The target is a secreted protein: MAFQTEFEFTLPKGYVDGEGNLHRQGIMRLATAADEVLPLKDPRVQQNPAYLTVILLSRVMVKLGSLPEVNPRIVEGLFVSDLSYLQEFYRQINDGGAAQVKAVCPRCEHAFTMELAPGE

The starting antibody Fv, numbered sequentially along each chain: VH: QVQLVQSGAEVKKPGSSVKVSCKASGYNFLRHFMSWVRQAPGQGLEWIGGIIPLTGKPNYNAKFQGRVTITVDKSTTTAYMELSSLRSEDTAVYFCARGGRGLMFLAMAVWGQGTTVTVSS VL: DIQMTQSPSSLSASVGDRVTITCKASQSVLNFLAWYQQKPGKAPKFLIYAASNLESGVPDRFSGSGSGTDFTLTISSLQPEDFATYFCQQYGYVPWTFGQGTKLEIK

Predicted starting complex, target first:
Amino acid sequence: MAFQTEFEFTLPKGYVDGEGNLHRQGIMRLATAADEVLPLKDPRVQQNPAYLTVILLSRVMVKLGSLPEVNPRIVEGLFVSDLSYLQEFYRQINDGGAAQVKAVCPRCEHAFTMELAPGE
Amino acid sequence: QVQLVQSGAEVKKPGSSVKVSCKASGYNFLRHFMSWVRQAPGQGLEWIGGIIPLTGKPNYNAKFQGRVTITVDKSTTTAYMELSSLRSEDTAVYFCARGGRGLMFLAMAVWGQGTTVTVSS
Amino acid sequence: DIQMTQSPSSLSASVGDRVTITCKASQSVLNFLAWYQQKPGKAPKFLIYAASNLESGVPDRFSGSGSGTDFTLTISSLQPEDFATYFCQQYGYVPWTFGQGTKLEIK
């Protein structure tokens, strides 16, 4: 039995760093309550609440290519299609409610359905 | 059973102020953005502003800056919107609306029933 | 401010029809776009966030698509309860702004 908290993804376009390297493969982890609450105190979120998306994604992206870290500046530098992909990916791995969630195992090519432990 | 229950209808004279309350229940009040939106008769929706209850810091639509104050009372889980220097064009239904969790923080997922404010001489 | 322009402003359709409503932003809002349904005398009902993500409990005949400046709400087979006014709303930049609405009427 493998309960997964980290999920591999591939960006549609990829992030291009300052040296011209392309970073497409990454890992997102499941969000915790702290991930959704602590960014609310960030001054950038208070100035523009939409910035929460940038901060929240930067917290849960464990890895993107060979970048030493994923921070808000990296997320700001994503192409719009990659941002849209990550928002949907975040929703798919975190938004389960009482229903089953389909997930793709990051270490294999087989999709499977897992039942989230309900907080109900 | 998330609920937003707003204060009752108001009839006001031009130049006065109105303060509308929005009592929240059934969820963690501090974690969700609270917006205020109005709808004049036969018109579309207009965002007035909102507040992050955790910090108590509001954002305002510049159209209303200087006339609107949005606050929260954390102990009663109630949001307030006060609009001053009322004019007849401020006649509208005023709604509070709560954001979702996580990436839905900004979408207005839950709405109050609305408060009719009529400004007439 | 980002202007949101919906098309059409009103639309007549029959039960069972496929309906498409469009929403255009004056500048990119990425995918920070929501759709709402409103019936007379009622508060708006939330349908879709992030352009395409359906809220829990919303029938799957509703779908959203688009990003940047151009967005679409589609109802694949109209039901009697779908006759209402629909609004798009951008939440990418303050102030948040709504489209003017599209009134969907029974033919």

All structures and outcomes here come from computational prediction rather than measurement.

## Light-chain position 94

Q: What is light-chain Val94Thr likely to do to binding?

A: Likely nothing. This CDR-L3 valine only grazes target Gln47, Asn48 and Pro49, and the similarly shaped threonine does the same. The starting design remains the incumbent, the best so far.

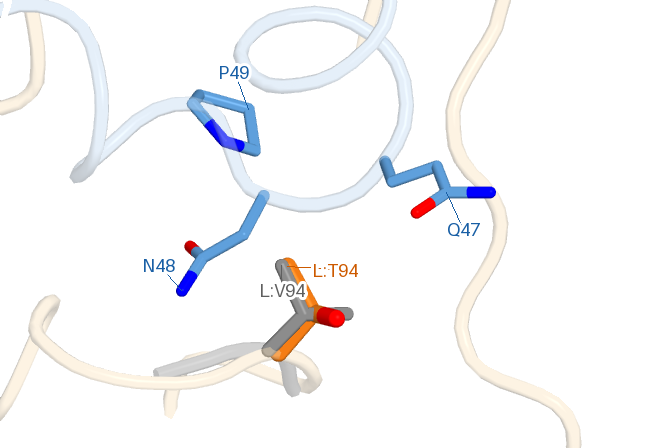
Light-chain Val94Thr, with the old side chain gray, the new one orange, and target Gln47, Asn48 and Pro49 blue. In every panel, a dashed line is a polar contact in that particular model; some don't hold up in repeat predictions, and the text doesn't count them.

## Heavy-chain position 103

Q: With heavy-chain Leu103Ser, would the binder hold on more firmly?

A: No, the predicted hold is about the same, so leucine stays. This CDR-H3 leucine rests against target Thr53, Leu56, Gln87 and Tyr90, while serine makes no lasting contact. Heavy-chain Arg101 also loses its packing against target Glu36, though their salt bridge survives. The lost packing appears dispensable.

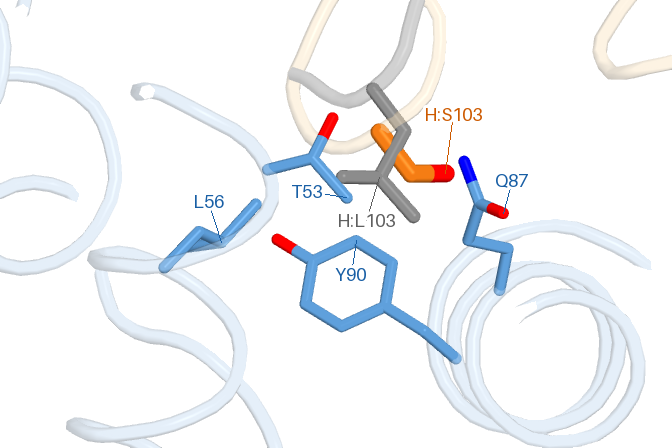
Heavy-chain Leu103Ser beside target Thr53, Leu56, Gln87 and Tyr90.

## Three loops at once

Q: How does heavy-chain Leu54Gln/Gly102Glu with light-chain Asn31His stack up against the incumbent?

A: Far behind in predicted binding, and it is discarded. In CDR-H2, Gln54 keeps leucine's contact with target Leu40 but loses Lys41. In CDR-H3, Gly102 skims target Glu36, Leu52 and Leu56, whereas glutamate meets the likewise negative Asp95. In CDR-L1, His31 keeps a hydrogen bond to target Gln87 and adds contact with Leu83 and Ser84.

The pose shifts, and heavy-chain Arg101 loses its salt bridge and ends up near the target's positive Arg91. Charge repulsion plausibly contributes, but the substitutions' shares cannot be separated here.

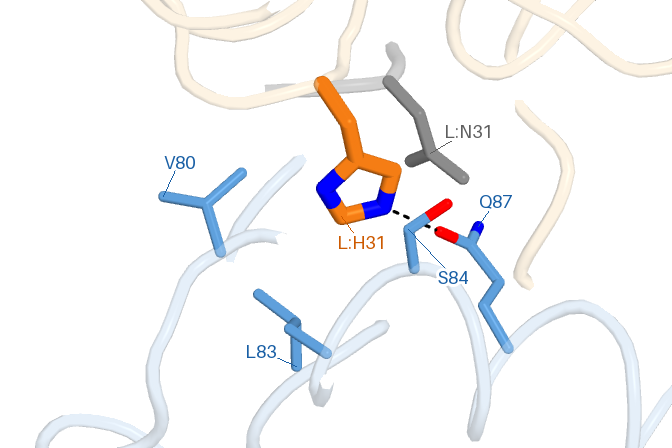
Light-chain Asn31His beside target Val80, Leu83, Ser84 and Gln87.

## Heavy-chain position 106

Q: Does heavy-chain Leu106His weaken or strengthen the grip?

A: Neither, in the prediction, and leucine stays. This CDR-H3 leucine sits against target Pro49 and Ala50, while histidine only brushes them and Thr53. Snug hydrophobic contact seems optional here.

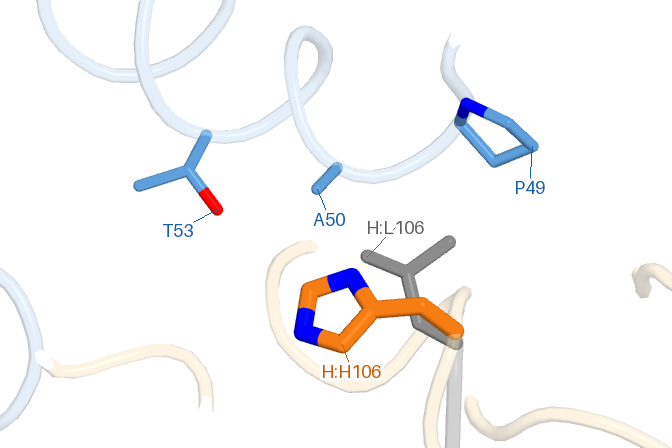
Heavy-chain Leu106His near target Pro49, Ala50 and Thr53.

## Heavy-chain position 30

Q: Tighter or looser binding after heavy-chain Leu30Trp?

A: Neither, really, as modelled, so the incumbent stands. This CDR-H1 leucine hardly reaches target Leu40, and tryptophan, for all its size, finds no stable partner.

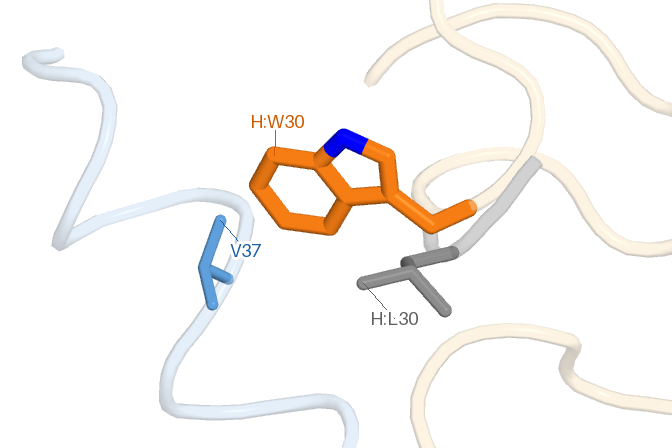
Heavy-chain Leu30Trp shown with target Val37.

## Light-chain position 31

Q: What is light-chain Asn31His alone likely to do to binding?

A: Likely diminish it, so asparagine stays. Both residues hydrogen-bond to target Gln87, and histidine also presses against Val80, Leu83, Ser84 and Gln87. These contacts don't explain the decline, but they show that touching more of the target need not help.

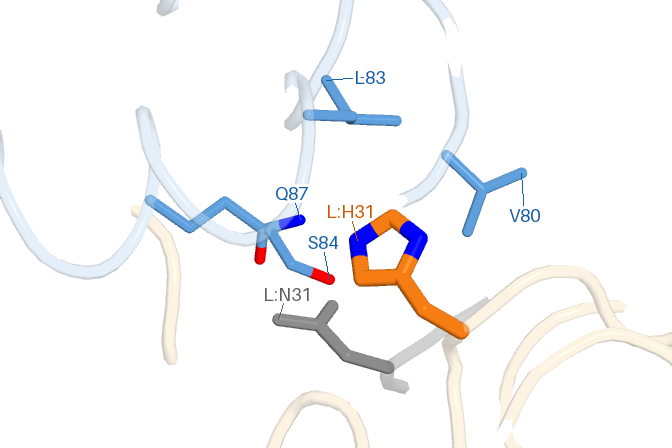
Light-chain Asn31His with target Val80, Leu83, Ser84 and Gln87.

## Light-chain position 32

Q: Would light-chain Phe32Ser give a firmer hold?

A: No, a weaker one is predicted, and phenylalanine stays. Its ring, in CDR-L1, lies against target Ala50 and Thr53, and serine keeps neither contact. Covering their methyl groups with a broad nonpolar surface probably matters.

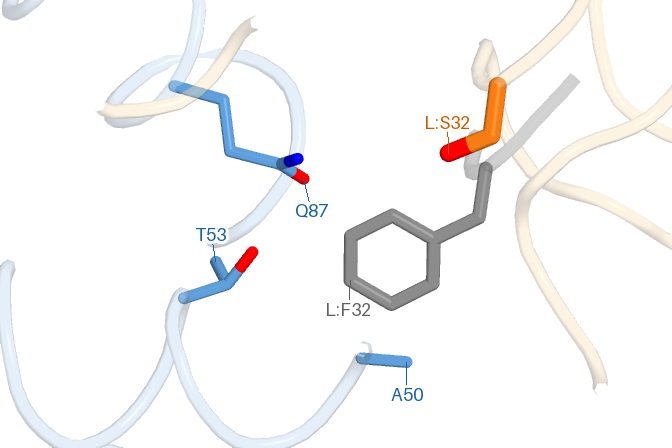
Light-chain Phe32Ser near target Ala50, Thr53 and Gln87.

## An isomer at heavy-chain 106

Q: How does heavy-chain Leu106Ile compare with the incumbent?

A: It falls behind in predicted binding and is dropped. Isoleucine retains target Pro49 and Ala50 and adds Leu52, but its neighbours' contacts change. Heavy-chain Met104 now meets target Thr53, Leu56 and Leu57, heavy-chain Leu103 leaves target Thr53, and heavy-chain Arg101 loses its salt bridge to target Glu36. That rearrangement may be the cost.

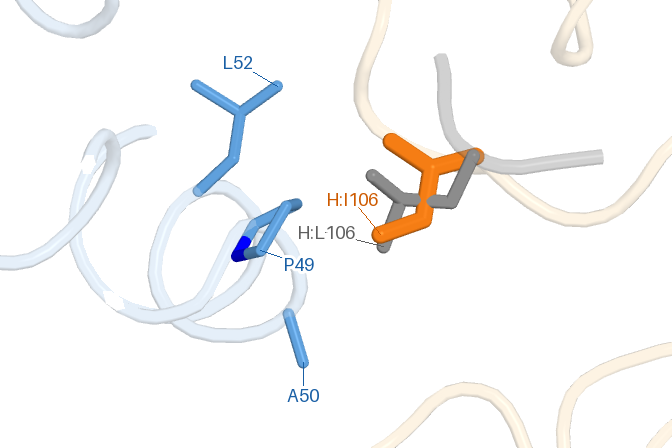
Heavy-chain Leu106Ile beside target Pro49, Ala50 and Leu52.

## Substitutions in both chains

Q: Does heavy-chain Arg31Asn/Leu106Val with light-chain Tyr93Asn weaken or strengthen the grip?

A: It strengthens the predicted grip, and this variant becomes the incumbent. Heavy-chain Asn31, in CDR-H1, gives up arginine's contact with target Val37. Heavy-chain Val106 keeps target Pro49 but releases Ala50. Light-chain Asn93, in CDR-L3, skims target Asn48 as tyrosine does. The contacts don't account for the gain, and no single substitution can take the credit.

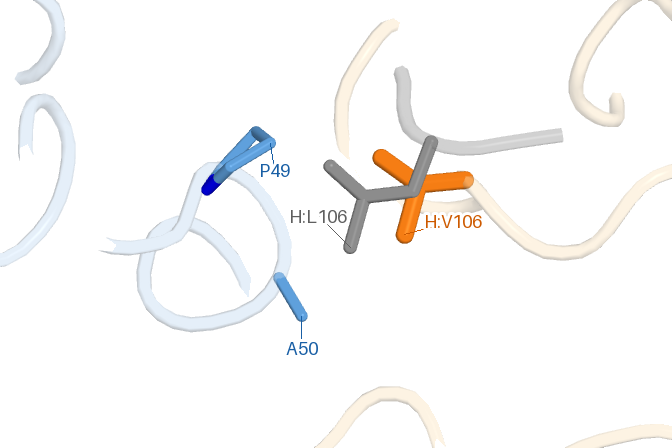
Heavy-chain Leu106Val beside target Pro49 and Ala50.

## Heavy-chain position 104

Q: Tighter or looser after heavy-chain Met104Lys?

A: Tighter, as computed, and lysine is carried forward. Neither side chain consistently touches the target from this CDR-H3 position, although heavy-chain Asn31 now reaches target Val37. The effect may be indirect, with a charged, water-loving residue influencing how the loop sits.

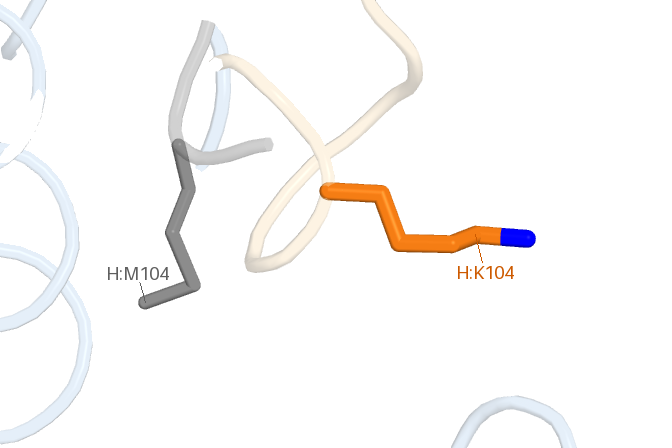
Heavy-chain Met104Lys, with the old binder laid onto the new pose and no target residue close enough to draw.

## Heavy-chain position 57

Q: What is heavy-chain Lys57Glu likely to do to binding?

A: Likely nothing, and lysine stays. This CDR-H2 lysine leans on target Gln46, which glutamate only grazes. Glutamine is uncharged, perhaps explaining why reversing the charge is tolerated.

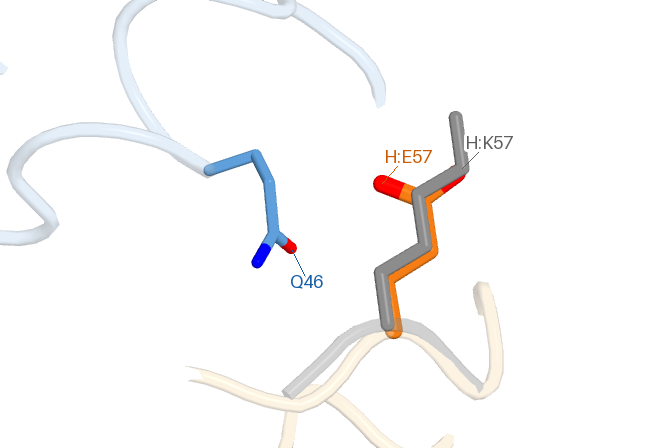
Heavy-chain Lys57Glu beside target Gln46.

## Heavy-chain position 31

Q: With heavy-chain Asn31Phe, would the binder hold on more firmly?

A: No, it is expected to hold about as firmly, so asparagine stays. The ring keeps the contact with target Val37 and extends to Leu40. The hydrophobic match looks sensible but brings no clear benefit.

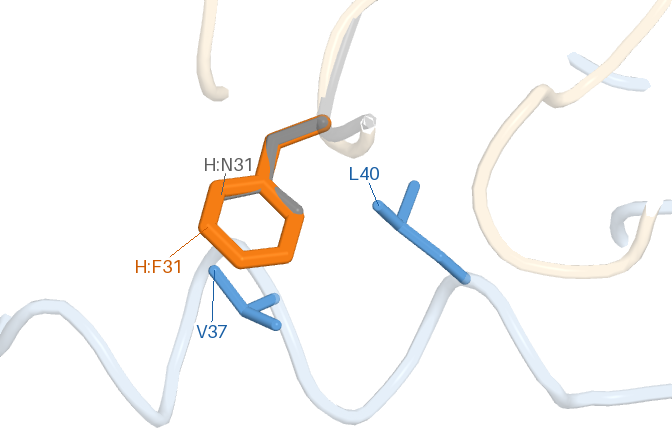
Heavy-chain Asn31Phe beside target Val37 and Leu40.

## Light-chain position 49

Q: How does light-chain Tyr49His stack up against the incumbent?

A: Roughly level in predicted binding, and it is not kept. In the incumbent, this framework tyrosine only brushes target Arg91. The smaller histidine makes no consistent contact, but there seems little to lose.

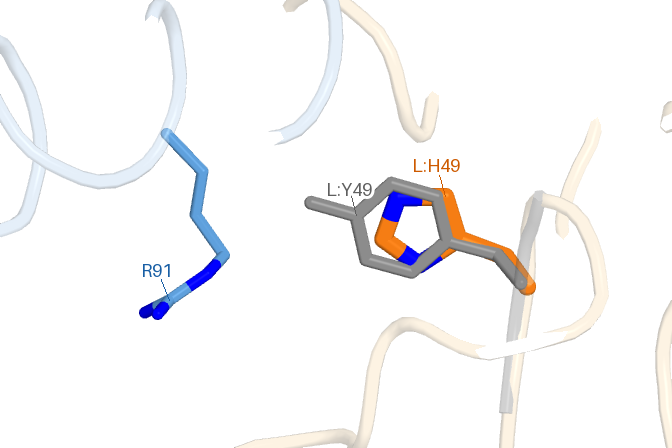
Light-chain Tyr49His near target Arg91.

## Proline at heavy-chain 103

Q: Does heavy-chain Leu103Pro weaken or strengthen the grip?

A: It weakens the modelled grip, so leucine stays. Proline retains target Leu56, Gln87 and Tyr90 but loses Thr53. Light-chain Phe32 also parts from target Thr53, and heavy-chain Asn31 from target Val37. Since the starting design tolerates serine here, proline's constrained backbone is a likelier cause than the missing leucine.

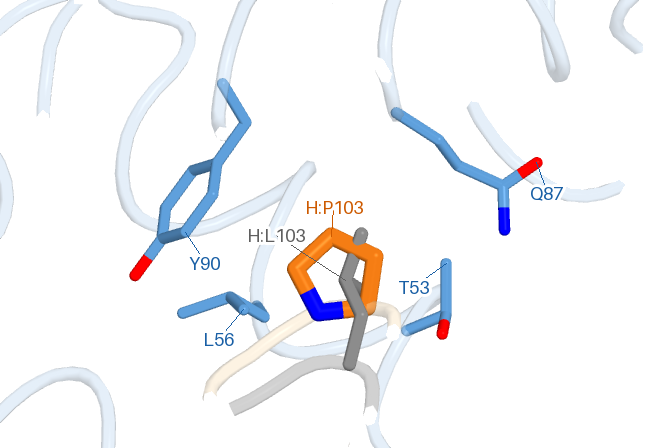
Heavy-chain Leu103Pro beside target Thr53, Leu56, Gln87 and Tyr90.

## Light-chain position 53

Q: Tighter or looser binding after light-chain Asn53Leu?

A: Tighter, by prediction, making this variant the incumbent. In CDR-L2, asparagine scarcely reaches target Gln87 and Glu88, while leucine nestles against both and Arg91. These polar residues have carbon-rich stems, which probably suit leucine. Elsewhere, a hydrogen bond to target Gln46 passes from heavy-chain Thr55 to the backbone of heavy-chain Pro58, and heavy-chain Leu103 loses target Leu56.

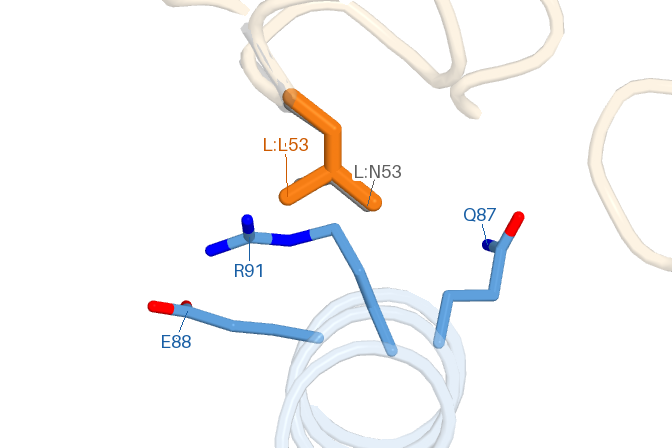
Light-chain Asn53Leu beside target Gln87, Glu88 and Arg91.

## Heavy-chain position 33

Q: What is heavy-chain Phe33Tyr likely to do to binding?

A: Likely nothing, and phenylalanine stays. Either CDR-H1 ring rests on target Pro49. Heavy-chain Ile52 gains contact with target Val45, and heavy-chain Thr55 regains its hydrogen bond to target Gln46, without evident advantage.

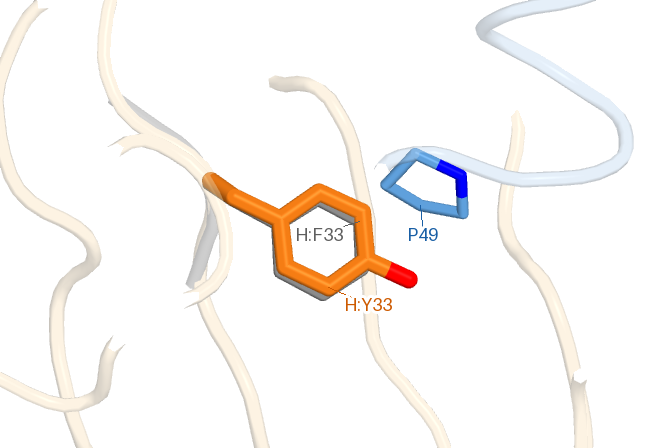
Heavy-chain Phe33Tyr beside target Pro49.

## Light-chain position 93

Q: Would light-chain Asn93Asp give a firmer hold?

A: No, the computed hold is about the same, so asparagine stays. Both side chains merely skim target Asn48, probably too lightly for the added charge to matter.

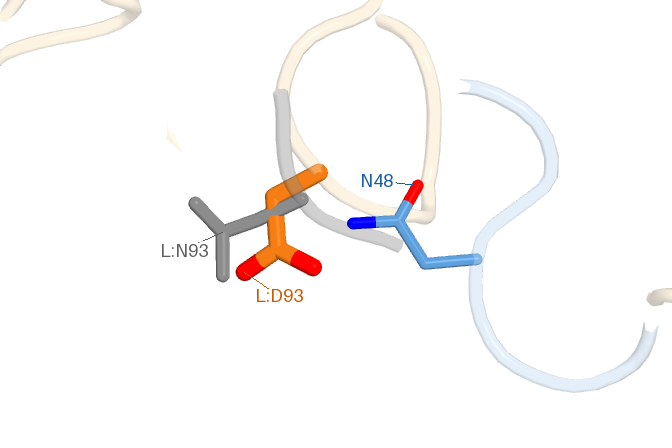
Light-chain Asn93Asp near target Asn48.

## The resulting design

The overall best carries heavy-chain Arg31Asn/Met104Lys/Leu106Val and light-chain Asn53Leu/Tyr93Asn. Its interface is confidently modelled, and its predicted binding is far better than the start's.

Its sequence: VH: QVQLVQSGAEVKKPGSSVKVSCKASGYNFLNHFMSWVRQAPGQGLEWIGGIIPLTGKPNYNAKFQGRVTITVDKSTTTAYMELSSLRSEDTAVYFCARGGRGLKFVAMAVWGQGTTVTVSS VL: DIQMTQSPSSLSASVGDRVTITCKASQSVLNFLAWYQQKPGKAPKFLIYAASLLESGVPDRFSGSGSGTDFTLTISSLQPEDFATYFCQQYGNVPWTFGQGTKLEIK

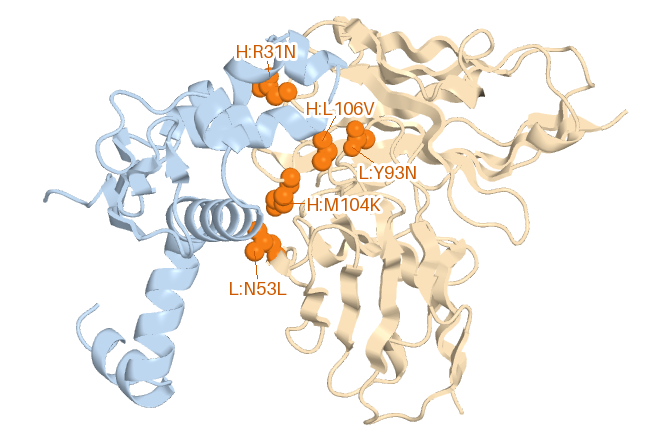
The final complex, with the target pale blue, the binder pale orange and the substituted side chains as orange spheres.

## What this target wants

The predictions favor nonpolar cover around target Pro49, Ala50 and Thr53. Light-chain Phe32 is the clearest case, while heavy-chain Phe33 (or tyrosine), heavy-chain Val106 and light-chain Trp96 surround the proline. Heavy-chain Leu54 and Phe105 extend the cover to target Leu40.

Along the target helix bearing Gln87, they favor leucine at light-chain 53 and a hydrogen-bonding asparagine at light-chain 31. The best design also hydrogen-bonds to target Gln46 and Gln47 through CDR-H2, and to target Asn48 through light-chain Gly92. The salt bridge from heavy-chain Arg101 to target Glu36 looks worth preserving, since both variants that lose it fare worse. Lysine is preferred to methionine at heavy-chain 104, despite lacking a steady partner.

The predictions argue against proline at heavy-chain 103, isoleucine at heavy-chain 106, histidine at light-chain 31 and serine at light-chain 32. Less certainly, they discourage an acidic side chain near target Asp95. Aromatic bulk at heavy-chain 30 or 31 brings no predicted gain.